# A nanobody against an Arcobacter SnoaL-like protein

The starting design is a 112-residue nanobody (VHH) that sits against the N-terminal helices of its target and the loop between them. The target is a SnoaL-like domain-containing protein from Arcobacter, and the sequence shown may be one domain of it.

Target sequence: MNFKQHAQNYALFFENLNRDLDINDYRIIFSEDIYFEDPFQKINDLSSLIKIFNHMYETLEEPSFNVTEIITKENISYLRWIFKYKTSKISKEYELFMGVSRVEFSSKGKVVSHIDYWDSGVNIYEKVPVLKYIIKYIKNKLKA

Starting design: EVQLVESGGGLVQAGGSLRLSCVASGIKVELSLLAWYRQPPGNERDWVATIYGEYLEYADSVKGRFTVSRDNAKNTLYLQMNSLEPEDTATYYCWDSFTRIWGQGTLVTVSS

Predicted structure:
């Protein structure tokens, strides 16, 4: 199986994440010493990664990813995705934001590195009333 | 609707072999995160093996004795069990982790 196929398999796995996946489901795709990074944390073991995904399901309603583009060169892939979740259990409205993941595969096709790039300021911090004004002030100072 | 139907269970003597089948509908086995589990009498379900694409993982207790395979044309998952031991006696279940659907199970009894 080539790295493009590994990336396609990973994208499908990522789109089908759910709360009932266990360690054996994750071990099929990830190395035990997986490096994972997002705007909030850096971790280097599979158990910590599983906690991150479980926390997502505990704090968000119906979270899901949709991978819209995959670019692969050798063992590195960039996955562009849309993330959505409901604003409450009773809401029919979804929040949406986009991100990119840089994913590195081992020679055996396991994911050994996954780094998320997405705007936590706009998508998380600006939805907190007080932080909203602080973030906007900083953004206005940095704009040309 | 997703369905998983196991078959091939039965009574076998220790040291014998048996092949289980799991016929799927509503999913494509080549695109699914599929697993075999087993539930020994009076015990909880234990993980046996997982297959995803060409990736395979086995529980230590069955490595070298059990082999998972797929027939994509028949949309069927297999579990080949060799060198069976009385401890392998259980109801064996097929599980699709993406859709969270269990099969009905097939009983394997290994006599000493």
């Amino acid at each position: 199986m080539n790295f493009k196929q590994h990336a396609q398999n990973y994208a499908l796995f990522f789109e089908n994440l759910n709360r009932d996946l266990d360690i054996n489901d994750y071990r099929i795709i990830f190395s035990e010493d997986i490096y994972f990074e997002d705007p909030f944390q850096k971790i280097n073991d599979l158990s910590s990664l599983i906690k991150i995904f479980n926390h997502m399901y505990e704090t968000l309603e119906e979270p899901s990813f949709n991978v819209t583009e995959i670019i692969t060169k050798e063992n590195i892939s960039y996955l562009r995705w849309i993330f959505k979740y409901k604003t409450s259990k009773i809401s029919k409205e979804y929040e949406l934001f986009m991100g990119v993941s840089r994913v590195e595969f081992s020679s055996k096709g396991k994911v050994v590195s996954h780094i998320d790039y997405w705007d936590s300021g706009v998508n998380i911090y600006e939805k907190v009333p007080v932080l909203k004004y602080i973030i906007k002030y900083i953004k206005n100072k940095l704009k040309a | 609707e997703v369905q998983l139907v196991e078959s091939g269970g039965g009574l076998v003597q220790a040291g014998g072999s048996l092949r289980l089948s799991c016929v799927a509908s509503g999913i494509k086995v080549e695109l699914s995160l599929l697993a075999w589990y087993r539930q020994p009498p009076g015990n909880e379900r234990d993980w046996v093996a997982t297959i995803y694409g060409e990736y395979l993982e086995y529980a230590d207790s069955v490595k070298g004795r059990f082999t998972v395979s797929r027939d994509n044309a028949k949309n069927t998952l297999y579990l080949q069990m060799n060198s069976l031991e009385p401890e392998d006696t259980a109801t064996y279940y097929c599980w699709d982790s993406f859709t969270r659907i269990w099969g009905q199970g097939t009983l394997v009894t290994v006599s000493s």

Residues are numbered sequentially along each chain, without an antibody numbering scheme. All structures here are models, and every statement about binding comes from computation rather than measurement.

The binder's CDR1 rests on the helical face, with Leu31 against target Leu12 and Leu33 against target Phe13 and Asp25. In CDR2, Thr50, Tyr52, Tyr55 and Glu57 surround target Ile28, while Glu54 reaches target Met1. CDR3 follows the loop: Ser97 and Phe98 form backbone hydrogen bonds to target Asn18, and Arg100 pairs with target Asp20. From the framework, Tyr37 hydrogen-bonds to target Asp22 and Trp47 lies against target Asn24.

Each design mutates the parent sequence, meaning the best design up to that point, and is compared with it.

## The helical face and the adjoining loop

Design 1 is Leu31Ala/Tyr52Asn/Tyr55Phe. Predicted affinity for the target falls sharply, and the model finds no reliable placement for the binder. In the parent, Tyr52 covers target Asn9, Phe13, Ile28 and Ile29 and hydrogen-bonds to the backbone of the first two. Tyr55 hydrogen-bonds to target His6 and the Gly109 backbone, and Leu31 contacts target Leu12. The mutations remove nonpolar surface at two positions and a hydroxyl at the third, but their separate effects are unknown.

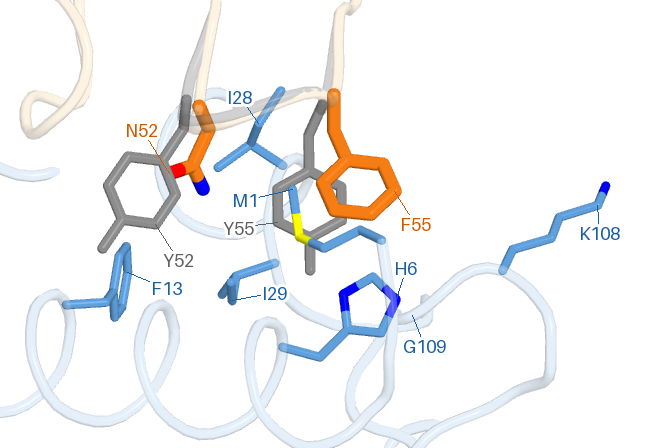
Tyr55Phe and Tyr52Asn near target His6, Phe13, Ile28 and Ile29, with old side chains in gray, new ones in orange and target residues in blue. Dashes in these pictures mark polar contacts in a single prediction; the text follows the consensus of the predictions, so the two can differ.

Design 2 is Ser97Asp. All told, this variant is predicted to bind far more weakly, and its pose is uncertain. The binder's Ser97 hydrogen-bonds to target Asp25, with target Asp20 and Asp22 nearby. Aspartate would exchange a hydrogen-bond donor for another negative charge in an already acidic patch, so repulsion is a likely cause.

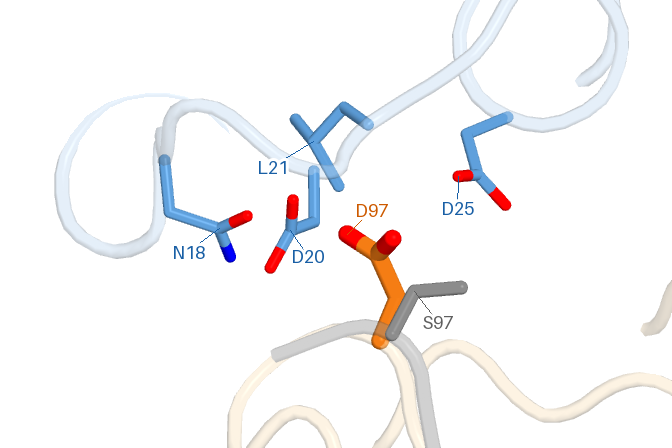
Ser97Asp with target Asn18, Asp20, Leu21 and Asp25.

Design 3 is Thr50Tyr. Its effect on modelled binding is strongly detrimental, and no dependable complex emerges. The binder's short Thr50 sits directly against target Ile28, and there may be too little room for an aromatic ring. The starting design remains the parent sequence.

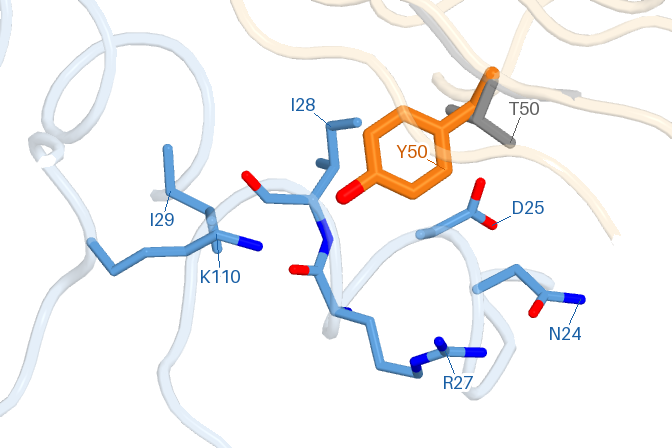
Thr50Tyr with target Asn24, Asp25, Ile28 and Ile29.

## CDR3 and the acidic patch

Design 4 is Ser97Lys. Predicted affinity increases relative to the parent. Lysine keeps the backbone hydrogen bond to target Asn18 and replaces serine's hydrogen bond to target Asp25 with salt bridges to both Asp22 and Asp25. It also hydrogen-bonds to the target's Asp20 backbone and lies along Leu21. A long, positively charged side chain appears to suit this cluster of carboxylates, enough to outweigh the loss of the backbone hydrogen bond between binder Phe98 and target Asn18. This design becomes the parent sequence.

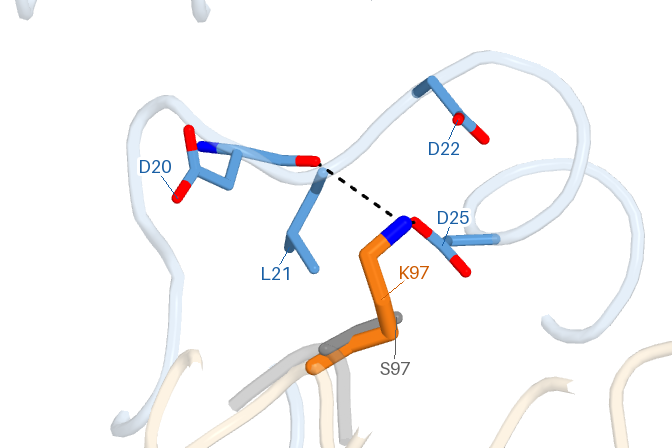
Ser97Lys with target Asp20, Leu21, Asp22 and Asp25.

Design 5 is Leu31Met/Leu33Ile/Lys97Val. The variant is expected to bind much more weakly, and the model cannot settle on a pose. In the parent, Leu31 only grazes target Leu12, while Leu33 meets target Phe13 and Asp25. Valine cannot make the salt bridges of Lys97, which is a plausible cost, although the reshaped CDR1 side chains may also contribute.

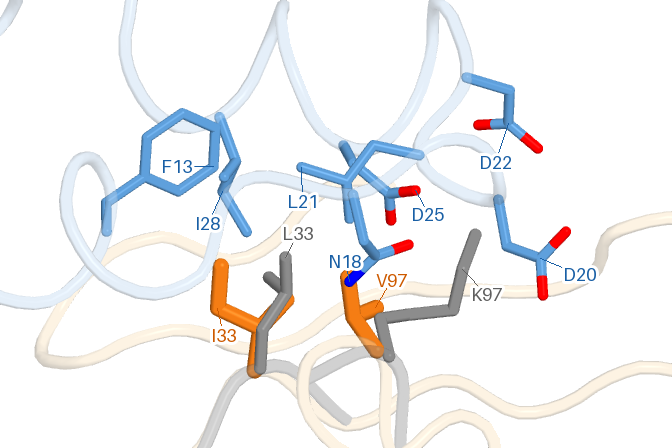
Lys97Val and Leu33Ile with target Phe13, Asp20, Asp22 and Asp25.

Design 6 is Leu33Tyr/Tyr55Arg/Lys97Ile. The predicted effect on binding is severely detrimental, with no trustworthy placement of the binder. Isoleucine would leave the target's acidic patch without its lysine partner, and tyrosine adds bulk where Leu33 meets target Phe13. Arginine replaces a ring that contacts target His6 and Ile28. The result cannot be assigned to any one mutation.

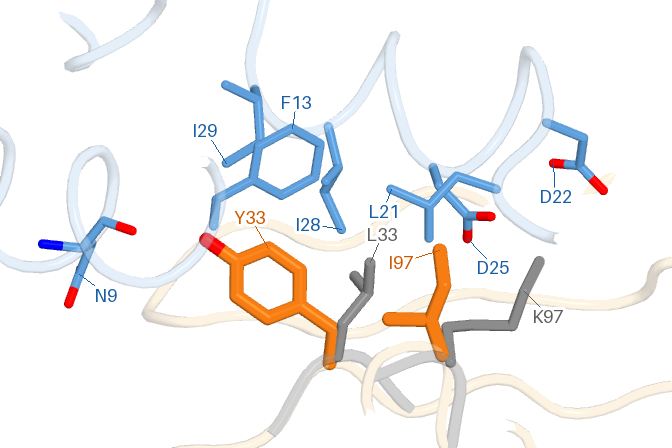
Lys97Ile and Leu33Tyr with target Phe13, Leu21, Asp22 and Asp25.

Design 7 is Lys97Asn. Computed affinity drops steeply, and the binding mode is left unresolved. Asparagine can donate hydrogen bonds, but it is shorter than lysine and uncharged, so it cannot form salt bridges to target Asp22 and Asp25. This single mutation suggests that polarity alone does not substitute for lysine's reach and charge. The parent sequence keeps Lys97.

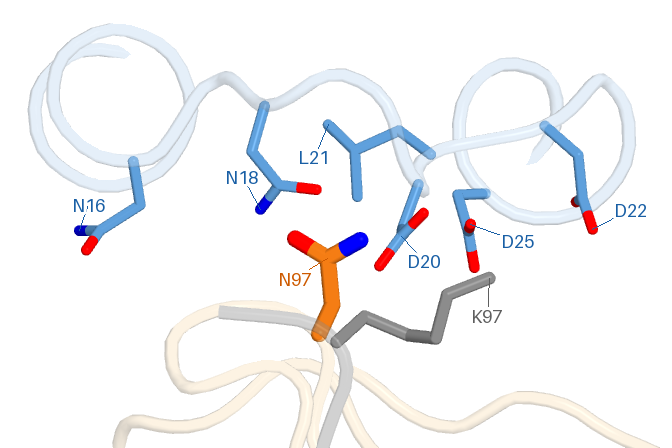
Lys97Asn with target Asn18, Asp20, Asp22 and Asp25.

## CDR2 and its neighbors around target Ile28

Design 8 is Glu54Tyr. Overall, the variant is predicted to bind much more weakly. Tyrosine rests against target Met1 just as glutamate does, so the local contact does not explain the result. Elsewhere, binder Tyr55 loses its packing with target His6, Glu57 loses contact with target Ile28, and Lys97 loses its hydrogen bond to the target's Asp20 backbone. The ring may shift how the whole binder sits.

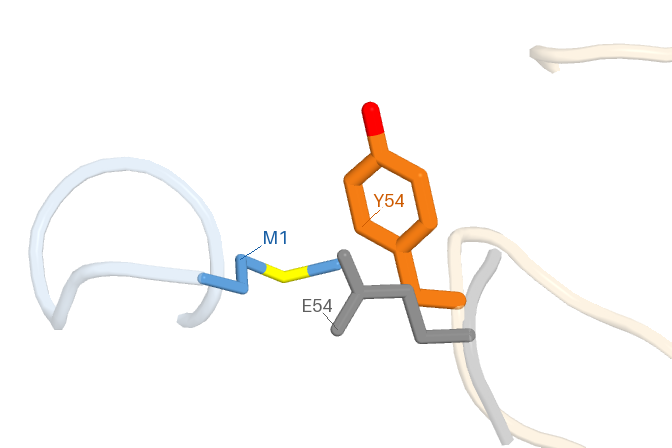
Glu54Tyr beside target Met1.

Design 9 is Tyr55Asn/Lys97His/Phe98Trp. Its effect on predicted binding is highly unfavorable, and the modelled pose is unreliable. Asparagine offers less surface to target His6 and Ile28 than Tyr55 does, and tryptophan is larger than the Phe98 that fits against target Phe13 and Asn16. Histidine, mostly neutral at physiological pH, is unlikely to reproduce the Lys97 salt bridges. Any of these could contribute.

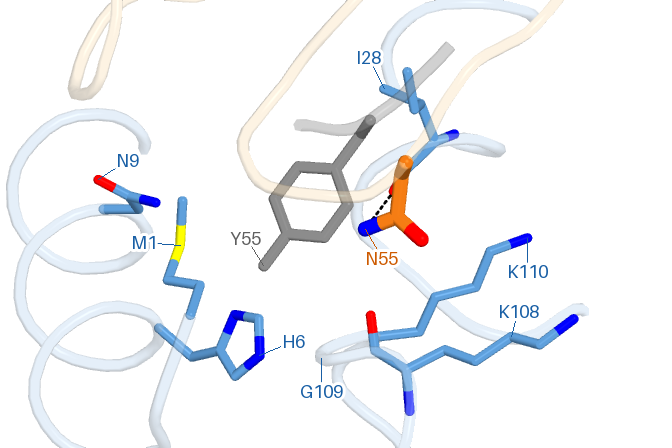
Tyr55Asn with target His6, Ile28, Gly109 and Lys110.

Design 10 is Thr50Ala. Predicted affinity decreases, though less than with tyrosine at this position. Alanine hardly reaches target Ile28. Binder Leu33 gains a contact with that residue, but Lys97 loses its salt bridge to target Asp22. Together with design 3, this suggests that threonine fills a space of limited size that alanine leaves partly empty.

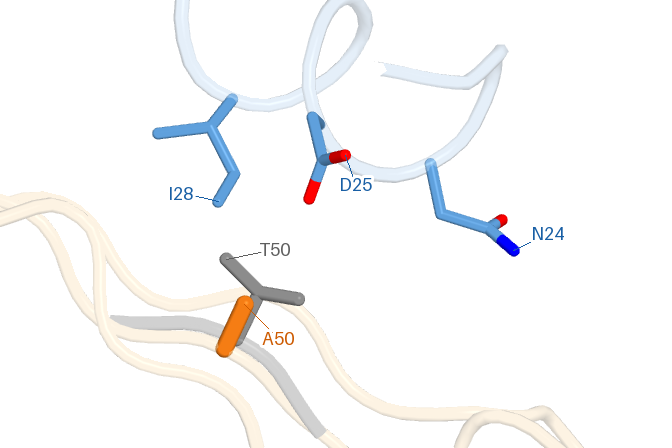
Thr50Ala with target Asn24, Asp25 and Ile28.

Design 11 is Tyr55Arg. On balance, the variant is predicted to bind more strongly. Arginine gives up tyrosine's contacts with target His6, stays against Ile28, and hydrogen-bonds to the target backbone at Ile28 and Lys108. It also lies along target Lys110, despite their shared positive charge. Backbone carbonyls are good partners for a guanidinium group and may offset that repulsion. The result also suggests that the other mutations were the problem in design 6. Arg55 joins Lys97 in the parent sequence.

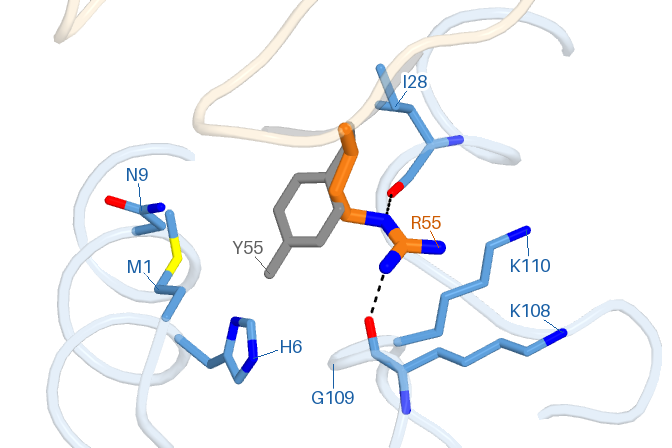
Tyr55Arg with target His6, Ile28, Lys108 and Lys110.

Design 12 is Leu33Met. Its effect on computed binding is about neutral. Methionine keeps leucine's contacts with target Phe13 and Asp25 and extends to Ile29, while binder Arg55 no longer rests against target Lys110. The site seems to accept either of these similarly sized nonpolar side chains, and Leu33 stays.

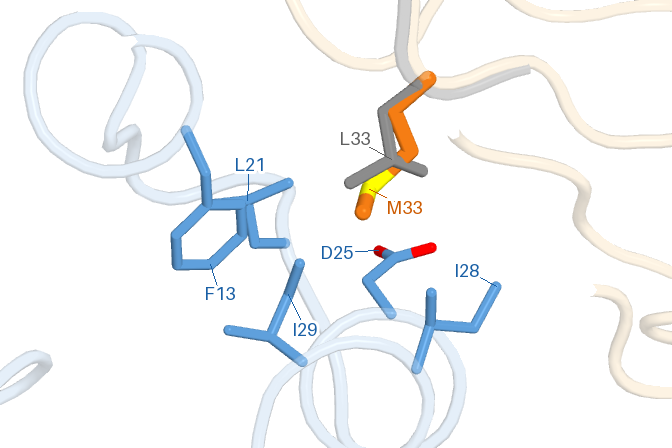
Leu33Met with target Phe13, Asp25 and Ile29.

Design 13 is Tyr52Phe/Arg55Gly/Glu57Asp. Predicted affinity rises relative to the parent. Phenylalanine stays against target Asn9, Phe13 and Ile29, but lacks tyrosine's hydrogen bonds to the backbone and its contact with Ile28. Glycine loses arginine's hydrogen bonds and only brushes target Ile28. Aspartate loses the Glu57 salt bridge to target Lys110 and lightly touches Arg27 and Ile28.

These mostly lost contacts do not explain the gain. Removing the positive charge beside target Lys110, freeing the loop with glycine, or presenting a fully nonpolar ring could each help, but none is isolated. All three mutations pass into the parent sequence.

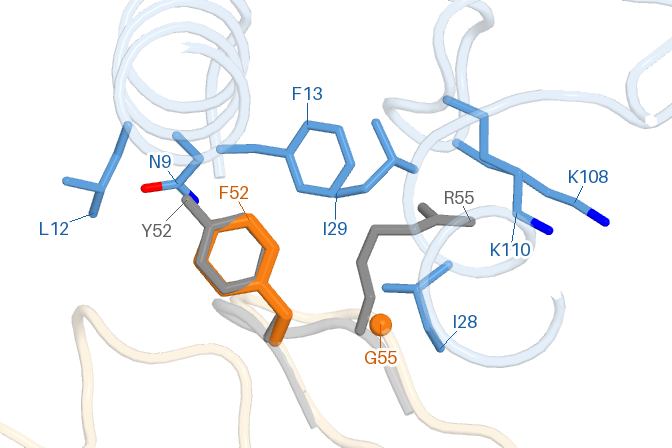
Tyr52Phe and Arg55Gly with target Asn9, Phe13, Ile29 and Lys110.

## The surfaces at target Phe13 and Ile28

Design 14 is Leu33Arg/Phe52Asn/Phe98Asn. Taken together, these mutations give a variant predicted to bind far more weakly, with no credible docked arrangement. All three parent residues contact target Phe13. Phe52 also covers target Asn9 and Ile29, and Phe98 covers target Leu12 and Asn16. Making all three polar or charged probably dismantles this hydrophobic cluster, although their individual shares are unknown.

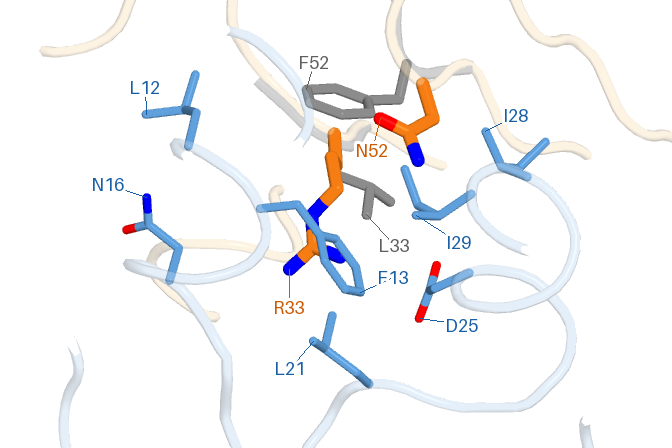
Phe52Asn and Leu33Arg with target Leu12, Phe13, Asp25 and Ile29.

Design 15 is Thr50Lys. The modelled effect on binding is strongly detrimental. Lysine keeps the contact with target Ile28, reaches Asn24, and forms salt bridges to Asp22 and Asp25. Binder Phe52 gains a contact with target Ile28, but Lys97 loses its packing against target Asp25. The two lysines may compete for the same carboxylates, and a long side chain may crowd a site that suits threonine. Added salt bridges do not guarantee a better design.

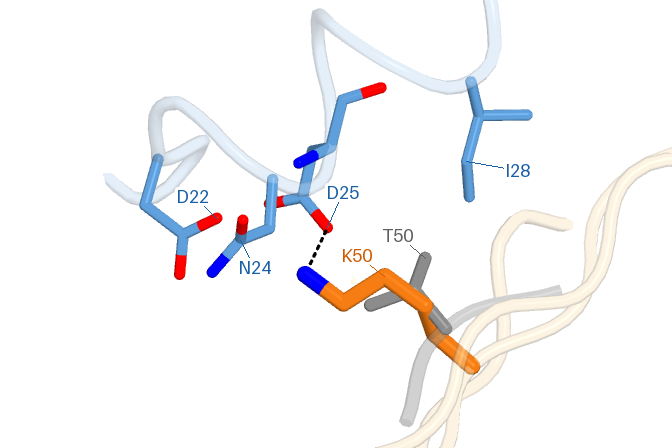
Thr50Lys with target Asp22, Asn24, Asp25 and Ile28.

Design 16 is Phe98Arg. Expected affinity decreases greatly, and the model gives no firm position for the binder. Phe98 presents a flat nonpolar face to target Leu12, Phe13 and Asn16. Arginine would put a charge against this largely hydrophobic surface, which probably explains why it fares so differently from the lysine next door at position 97.

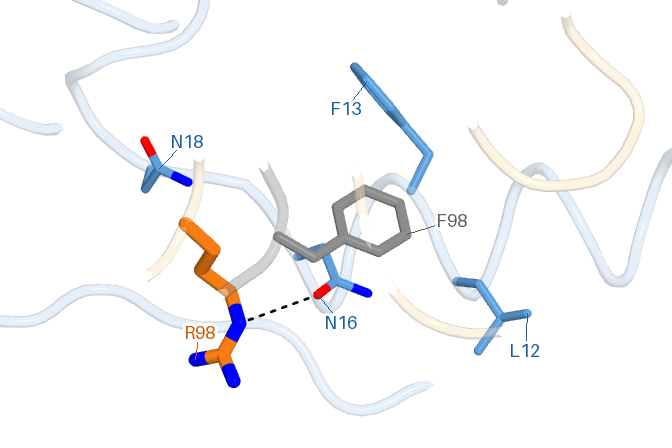
Phe98Arg with target Leu12, Phe13, Asn16 and Asn18.

Design 17 is Leu56Thr. All told, the variant is predicted to bind about as well as the parent. Both side chains make only marginal contact with target Ile28, consistent with a position that contributes little to the interface. Leu56 is retained.

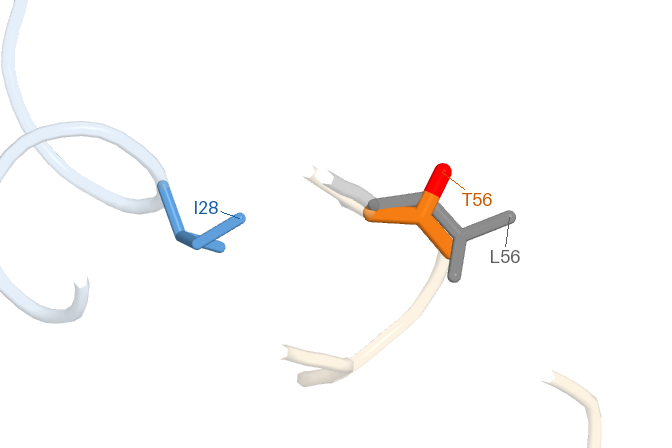
Leu56Thr beside target Ile28.

## What the target wants from a binder

The best sequence is design 13, which differs from the start by Tyr52Phe/Tyr55Gly/Glu57Asp/Ser97Lys. Its modelled interface is well defined, and it is predicted to bind much more strongly than the starting design.

Final design: EVQLVESGGGLVQAGGSLRLSCVASGIKVELSLLAWYRQPPGNERDWVATIFGEGLDYADSVKGRFTVSRDNAKNTLYLQMNSLEPEDTATYYCWDKFTRIWGQGTLVTVSS

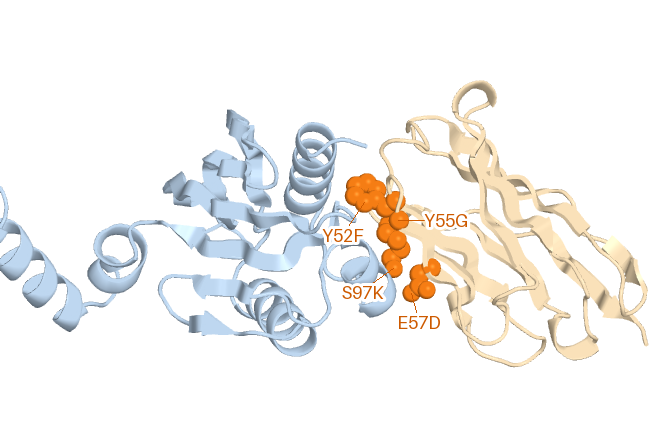
The whole final complex, with the target in pale blue, the binder in pale orange and the side chains that differ from the start as orange spheres.

The predictions favor a long, positively charged side chain at binder position 97, where lysine pairs with target Asp22 and Asp25. Binder Arg100, Trp95 and Tyr37, none of which was varied, also engage the target's acidic loop. Around target Phe13, the favored arrangement is nonpolar: an aromatic ring at binder position 52, phenylalanine at 98, and leucine or methionine at 33. Against target Ile28, the modest size of Thr50 is preferred.

The outer part of CDR2 is more permissive. Position 55 accepts arginine, or glycine together with Phe52 and Asp57, and position 56 accepts leucine or threonine. The predictions argue against aspartate or asparagine at 97, arginine at 98, tyrosine at 54, and alanine, tyrosine or lysine at 50. They favor meeting the acidic patch from position 97 while keeping charge away from the hydrophobic face beside it.